# Side-chain replacements in a minibinder against a DinB-like protein

A leucine exposed near the start of a helix was the most distinctive residue of the site, offering a hydrophobic surface among polar and charged neighbours. It belonged to the target, a DinB-like domain-containing protein from Bacteroidota, and the binder was a helical miniprotein of 84 residues. All structures and effects on binding were computed rather than measured.

Target sequence: MKKVAKENLIQLSGMLQLISKEQYTQNSEILSGSSVGQHIRHILEFYLLLVSGSFSGIISYDKRQRDKQIEENPLIALETIDRLLKGIDTLDLGQTVKFEGDFTTDGSHDNFTASSVGRELAYCIEHSIHHQAIIKAGLIGLGLSALTDEDFGVAYSTIRYRKNQCAQ

Starting binder: SEELARLKRELYERLKKYAPNSPEIKRFYAGFKRHEKSPDFNRKELKRFIRHEIYVLRYRIEAGKATEAERRLLEELEELLEEV

Structure prediction before any mutation:
């Protein structure tokens, strides 16, 4: 699981090293008026909340800071990935945590569901893959398909299948 | 600063040497050329770029995917990182 998350972050960094600040912040209709930078911020903030929540024992993705620096500057996004690669190495995937969500209509403070760091890491990976698929479509529409490889935004089971076919 | 310019030049020369022999090094080289001219690119960013590629090359060695050029670049980057 940790290896898969780190591979996902390395794949993001590959695109981020190639994209210009103008391309990163450009809004497009294919991205429903958003930018590549906004999607990257969303991905990275989920991972950041997982890492911080593993220390506190509570994970809440609704409490994202929405850091504009991450969405406006690919160098800040790259710095954030470097911190996450280190943070993921520190995780205990078997650790029990509480997932906090807005499941109440009356504002009750008993909004916790039992979870684990490993389960939440798997969620962050799938969340990243979904946003990567959107980013890839946006980049193709902008004529920037060269910024990503074939596997960008593709499910890992599909990548493994392709690799096994090529190895023959 | 003069020291930063020297360190960038040393990284540039190593990447240029090995890039023809590795798609990974070629990609990293293109990324470095893109960002190193930015006013936001300082010594901290140079250190981060070098550490990141060291991480990637170690991963590729562990996975059995690394070329000889990648193995040689890893050694040279580890030496360069000590100066940054």
């Amino acid at each position: 699981m940790k290896k898969v998350a780190k591979e996902n972050l390395i794949q993001l960094s590959g695109m981020l090293q190639l994209i210009s600040k103008e391309q990163y912040t450009q809004n497009s209709e294919i991205l429903s008026g958003s930018s590549v930078g906004q999607h990257i911020r969303h991905i990275l903030e989920f991972y950041l909340l997982l890492v911080s929540g593993s220390f506190s024992g509570i994970i809440s993705y609704d409490k994202r800071q929405r850091d504009k620096q991450i969405e406006e500057n690919p160098l800040i996004a790259l710095e954030t990935i470097d911190r996450l690669l280190k943070g993921i190495d520190t995780l205990d995937l078997g650790q029990t945590v509480k997932f906090e969500g807005d499941f109440t209509t009356d504002g009750s403070h008993d909004n916790f569901t039992a979870s684990s760091v490993g389960r939440e890491l798997a969620y962050c990976i799938e969340h990243s893959i979904h946003h990567q698929a959107i980013i890839k479509a946006g980049l193709i529409g902008l004529g920037l398909s060269a910024l990503t490889d074939e596997d960008f935004g593709v499910a890992y089971s599909t990548i493994r299948y392709r690799k096994n076919q090529c190895a023959q | 600063s003069e020291e930063l310019a020297r360190l960038k030049r040393e990284l540039y020369e190593r990447l240029k040497k090995y890039a023809p022999n590795s798609p990974e090094i070629k990609r990293f080289y293109a990324g470095f050329k893109r960002h190193e001219k930015s006013p936001d690119f300082n010594r901290k960013e140079l250190k981060r770029f070098i550490r990141h590629e060291i991480y990637v090359l170690r991963y590729r060695i562990e996975a059995g995917k690394a070329t000889e050029a990648e193995r040689r670049l890893l050694e040279e980057l580890e030496e360069l990182l000590e100066e940054v």

That leucine, target L75, met H35 from binder helix 2 and F49 from binder helix 3. Helix 2 also covered target G14, Q17 and L18, while helix 3 ran past target L78, S13 and I10 toward the charged pair K3 and E7. Each variant was made from the running best, initially the starting binder, and compared with it.

## 1. F28->L

The F28->L variant lost a great deal of predicted affinity. F28, on binder helix 2, had only grazed target Q17, yet with leucine there the binder could not be placed reliably on the target. So slight a contact did not explain the loss; the aromatic ring may have supported the binder's own fold. F28 stayed.

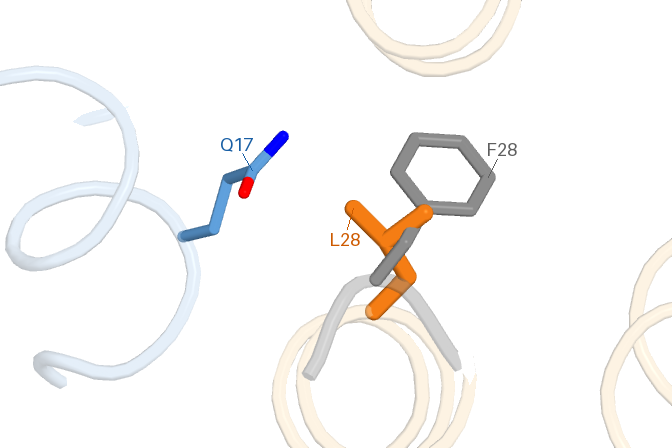
F28->L beside target Q17, with the old side chain in gray, the new one in orange and the target in blue. Dashes in these pictures mark polar contacts in a single prediction; some don't hold up in repeat predictions, and the text doesn't count them.

## 2. H52->Q

Once H52->Q was in the sequence, computed affinity was much lower. H52, on binder helix 3, had hydrogen-bonded to target S13, and the variant gave no dependable model of the complex. Glutamine can also form hydrogen bonds, which suggested that the shape of the imidazole ring mattered along with its polarity. Histidine was retained.

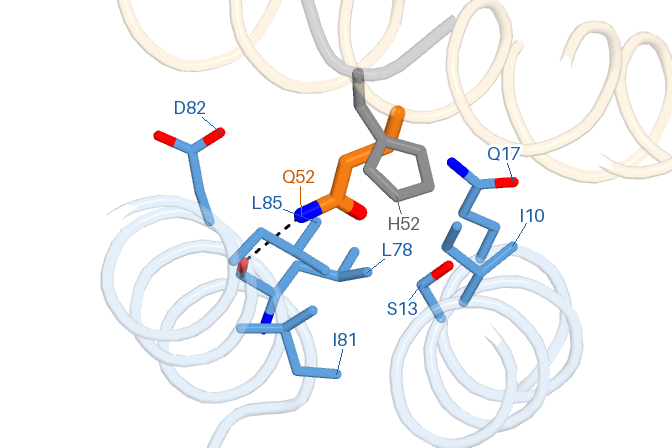
H52->Q among target I10, S13, Q17, L78, I81, D82 and L85.

## 3. Y59->L

With Y59->L installed, the design was predicted to be an inferior binder. Y59, on binder helix 3, had rested against target K3 and E7 and hydrogen-bonded to E7. Leucine, shorter and without a hydroxyl, merely brushed target I10. A new contact between binder R34 and target I19 apparently did not compensate, and the replacement was dropped.

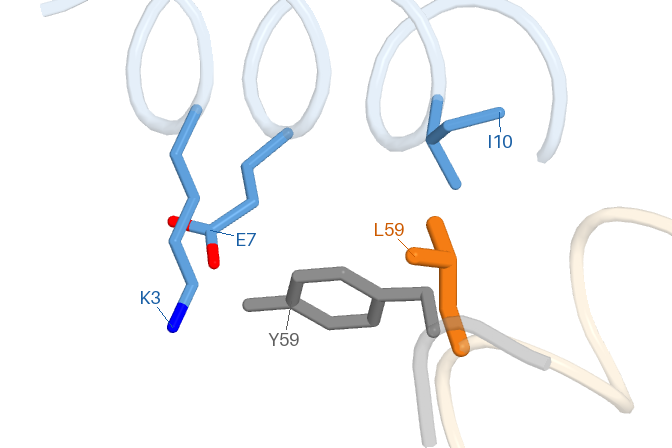
Y59->L with target K3, E7 and I10.

## 4. Y59->G

When Y59->G was assessed, the modelled binder fell far short of the running best. Glycine removed the side chain that had reached target K3 and E7, and no convincing bound arrangement emerged. Both replacements here pointed to a need for tyrosine's reach and hydroxyl, and flexible glycine may also have destabilized the helix. Y59 remained.

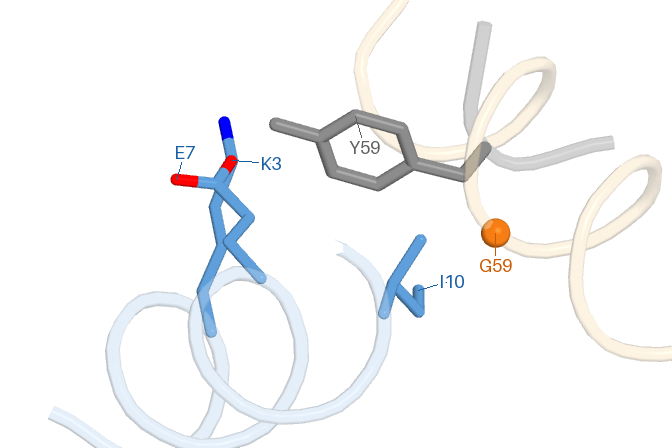
Y59->G near target K3, E7 and I10.

## 5. Y55->T

The Y55->T variant gained a great deal of predicted affinity and became the running best. On binder helix 3, tyrosine had lain against target I10 and L85, whereas threonine touched target D82 and hydrogen-bonded to it. A short hydroxyl-bearing side chain suits a nearby carboxylate.

The binder also shifted on the target. Binder F41 and E45 gained contact with target L75, and E45 formed a hydrogen bond to target N73 while leaving the like charge of target E79. Binder R48 lost contact with target L78. Removing the bulky ring probably allowed a better overall fit, so the gain could not be assigned to threonine's hydrogen bond alone.

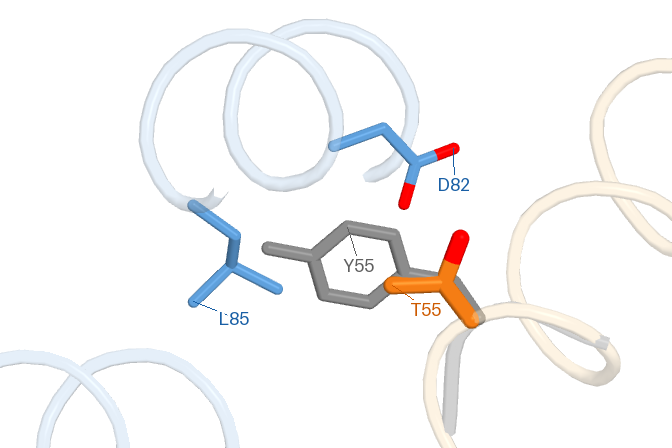
Y55->T with target D82 and L85, the old binder superimposed on the new pose.

## 6. A63->E

With A63->E in the sequence, expected affinity was higher, and E63 joined T55 in the running best. Alanine, at the end of binder helix 3, had made no lasting contact with the target. Glutamate reached target K3 and formed a salt bridge. That attraction seemed to outweigh both its closeness to the negative target E7 and a lost contact between binder H52 and target I81.

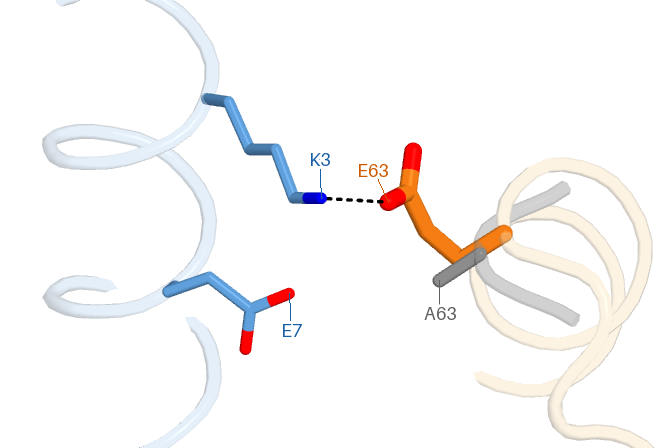
A63->E with target K3 and E7.

## 7. A30->R

Installing A30->R gave an equivalent binder in the predictions. Alanine, on binder helix 2, had scarcely reached target L18, while arginine lay against it. The long aliphatic stem of arginine can cover a leucine, but the added contact brought no evident benefit, and A30 was kept.

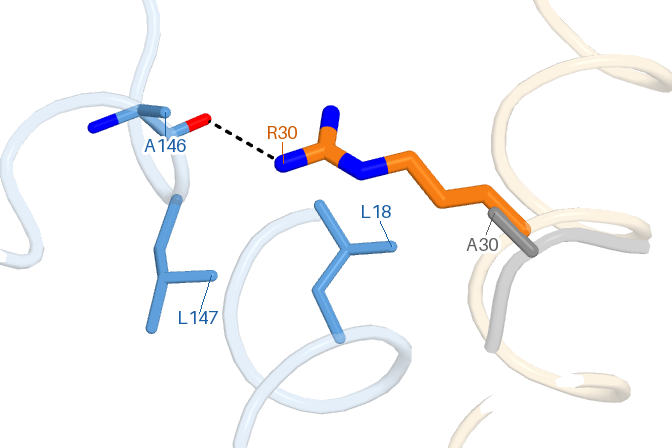
A30->R with target L18, A146 and L147.

## 8. H52->T

On assessment of H52->T, the binder was predicted to underperform the running best by a wide margin. Binder H52 had by now been hydrogen-bonding to target S13 and D82 and fitting against Q17 and L78. Threonine kept only the L78 contact.

Binder F49 also lost its packing with target Q17 and L78, as did binder E63 with target K3. In exchange, binder R34 met target S20, and binder T55 regained a hydrogen bond to target D82 that had lapsed in the running best. Taken with the glutamine result, this suggested that histidine's ring filled and bridged the space as neither substitute could. H52 stayed.

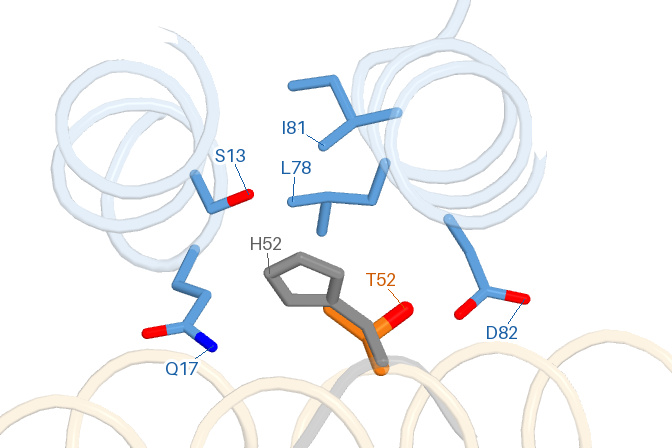
H52->T among target S13, Q17, L78, I81 and D82.

## 9. E45->D

The E45->D variant kept its predicted affinity and was not adopted. Glutamate, early in binder helix 3, had hydrogen-bonded to target N73 and leaned on L75. The shorter aspartate preserved only the L75 contact, so the hydrogen bond appeared dispensable.

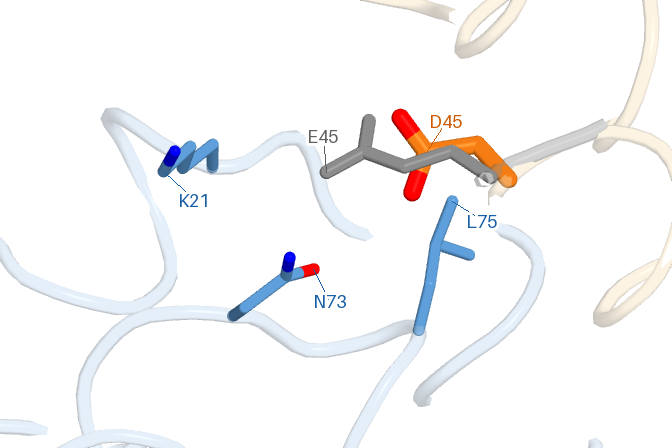
E45->D with target K21, N73 and L75.

## 10. R27->L

Once R27->L was in place, computed affinity was essentially unchanged. Arginine, on binder helix 2, had covered target G14 and L18. Leucine held only L18, and binder E53 lost its hydrogen bond to target Q17. Either these contacts mattered little or the hydrophobic pairing of leucines offset them. R27 was retained.

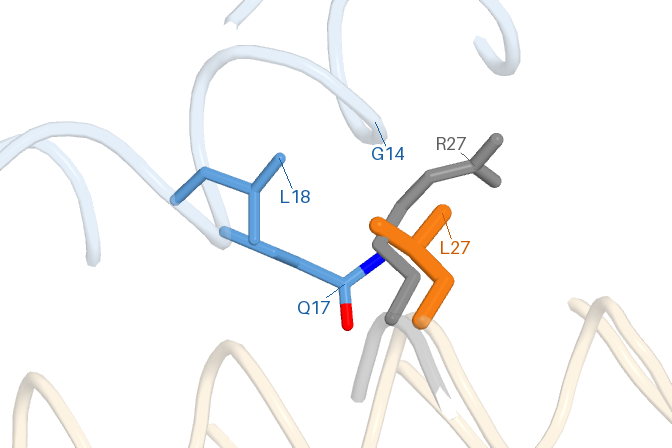
R27->L with target G14, Q17 and L18.

## 11. K33->R

With K33->R installed, the modelled design was an equivalent binder. Neither side chain at this position on binder helix 2 engaged the target persistently. Exchanging one positive residue for another outside the interface presumably changed little, and lysine stayed.

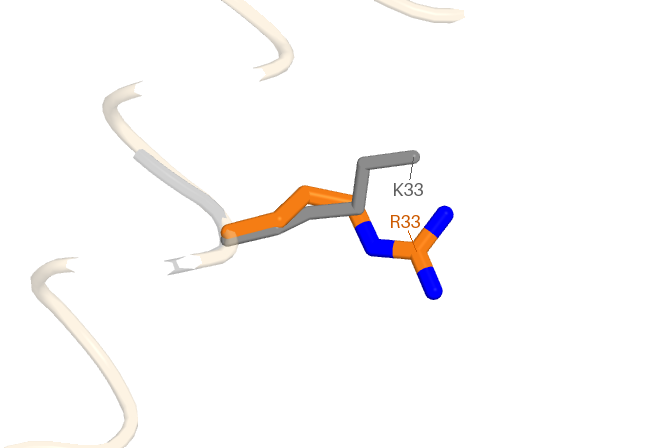
K33->R, with no target residue close enough to be drawn.

## 12. Y12->E

When Y12->E was assessed, the binder performed like the running best in the predictions. Position 12 lay on binder helix 1, where neither residue held a contact with the target. Elsewhere, binder H35 lost its hydrogen bond to the backbone of target I19, and binder F49 lost contact with target L78, suggesting that neither interaction was essential. The variant was set aside.

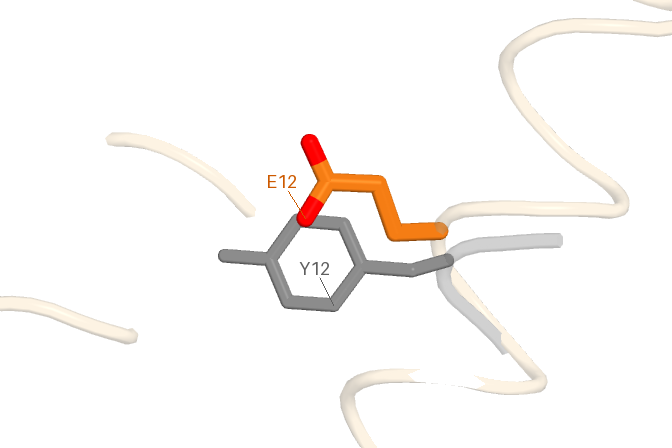
Y12->E, with no target residue within drawing distance.

## 13. V56->A

The V56->A variant suffered a large loss of predicted affinity and was discarded. Valine, on binder helix 3, had only skimmed target S13, but with alanine the binder's placement became uncertain. As at binder F28, direct contact did not account for the outcome. Valine's branched side chain may have braced its neighbours or the binder's core.

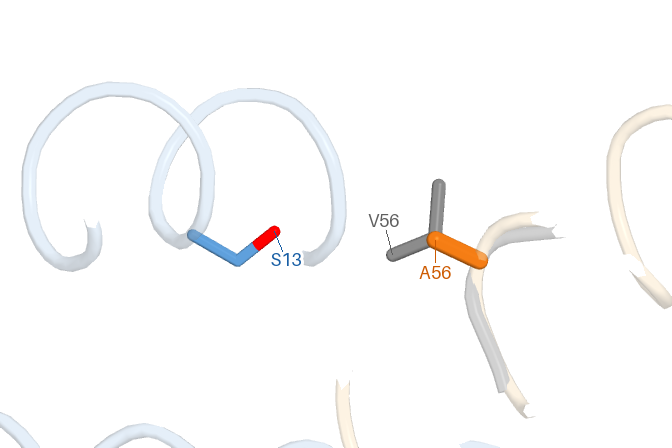
V56->A beside target S13, the variant superimposed on the earlier design's pose.

## 14. E45->P

Once E45->P was in the sequence, expected affinity was lower, so E45 remained. Proline lost the hydrogen bond to target N73 and hardly reached L75. Binder H52 gained contact with target I81 and a hydrogen bond to the backbone of target L78, but binder D40 lost its salt bridge to target K21.

The contacts of binder H35 with target I19 and binder F49 with target L78 also vanished. Those losses, like that of the N73 bond, had been tolerated earlier. Likelier causes were therefore the poorer coverage of target L75, the broken salt bridge, or proline's constraint on the binder backbone.

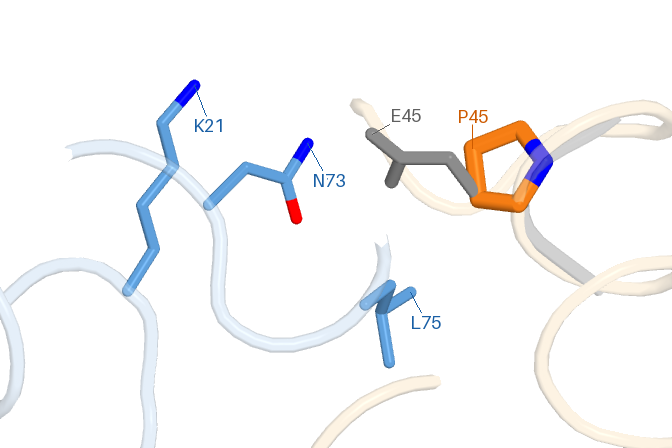
E45->P with target K21, N73 and L75.

## 15. R48->K

With R48->K installed, the binder was predicted to bind about equally well. Arginine, on binder helix 3, had lain against target I76 and E79 and formed a salt bridge with E79. Lysine touched only E79, without the bridge, and binder H35 again lost its bond to target I19. The charge pair seemed to contribute little, and the running best stood.

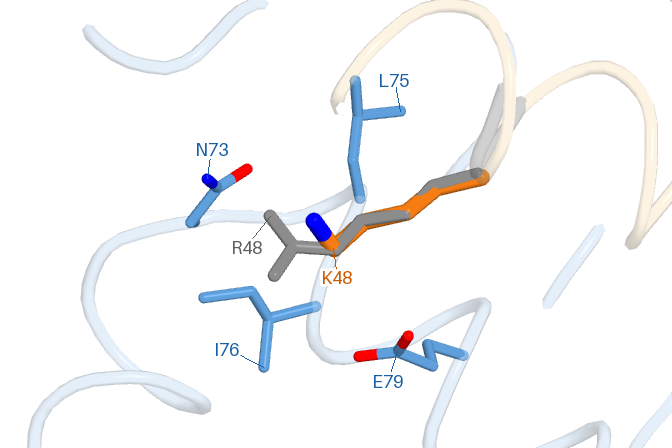
R48->K with target N73, L75, I76 and E79.

## 16. R48->M

On assessment of R48->M, the modelled binder matched the running best. Uncharged methionine gave up the salt bridge but lay across target L75, I76 and E79. Together with lysine, it suggested that this position accepted long, flexible side chains with or without a charge. R48 was kept.

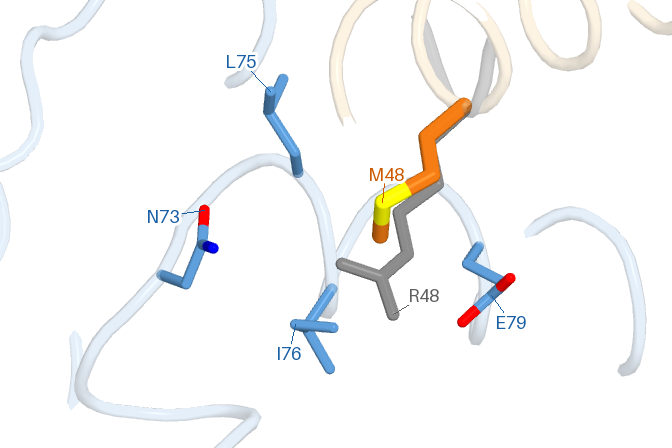
R48->M near target N73, L75, I76 and E79.

## 17. F49->Y

The F49->Y variant retained its computed affinity and was not carried forward. From binder helix 3, either ring contacted target Q17, L75 and L78, although with tyrosine binder H35 lost its bond to target I19. The shared aromatic surface probably did the work against the leucines, with the hydroxyl adding no evident benefit.

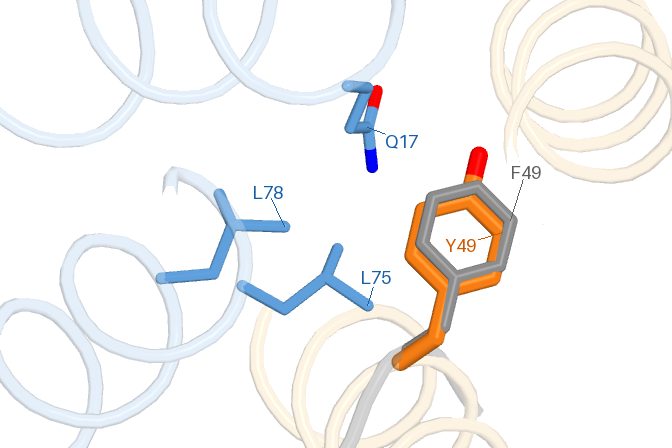
F49->Y with target Q17, L75 and L78.

## 18. A30->T

With A30->T in the sequence, predicted affinity was about the same. Threonine, on binder helix 2, made fuller contact with target L18 than alanine had. As with arginine, covering more of this leucine seemed to add little, and alanine stayed.

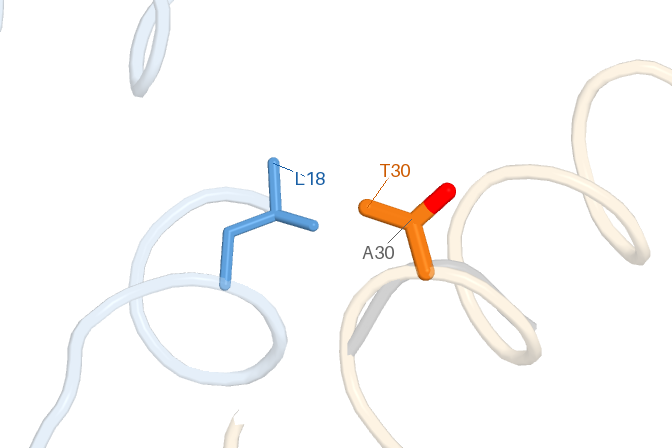
A30->T beside target L18.

## The resulting binder

The overall best design carried Y55->T and A63->E and was predicted to bind far better than the starting binder.

Final binder: SEELARLKRELYERLKKYAPNSPEIKRFYAGFKRHEKSPDFNRKELKRFIRHEITVLRYRIEEGKATEAERRLLEELEELLEEV

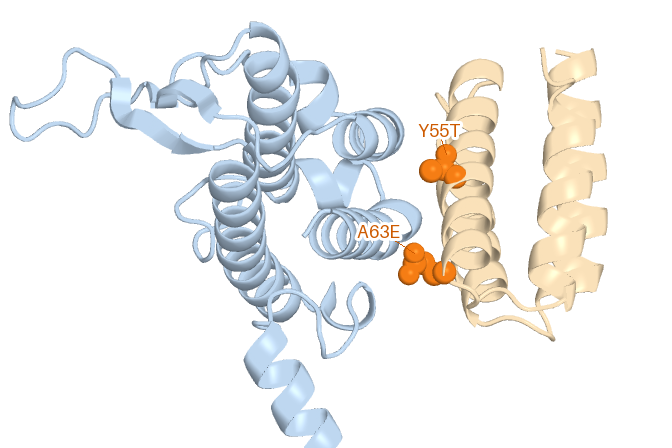
The final complex, with the target in pale blue, the binder in pale orange and the replacements Y55->T and A63->E as orange spheres.

## What this target wanted from a binder

The predictions favored an interface built mainly on binder helix 3. Histidine at 52 bridged target S13 and D82, and tyrosine at 59 lay against target K6, E7 and I10 while hydrogen-bonding to E7. Small, polar threonine was preferred to tyrosine at 55, beside target D82, and glutamate to alanine at 63, opposite target K3.

Around target L75, the modelled binder gathered H35, F41, E45 and an aromatic ring at 49, where phenylalanine and tyrosine served alike. Binder R34 and H35 hydrogen-bonded to the target backbone, and binder D40 and K65 paired with target K21 and E7, respectively, although these four binder residues were never replaced. Binder positions 12, 27, 30, 33 and 48 tolerated the replacements tried, and 45 accepted either acidic residue.

The predictions disfavored glutamine or threonine at binder position 52, leucine or glycine at 59, and proline at 45. They also favored keeping the hydrophobic bulk of binder F28 and V56, where smaller side chains were very costly even though the originals made little contact with the target.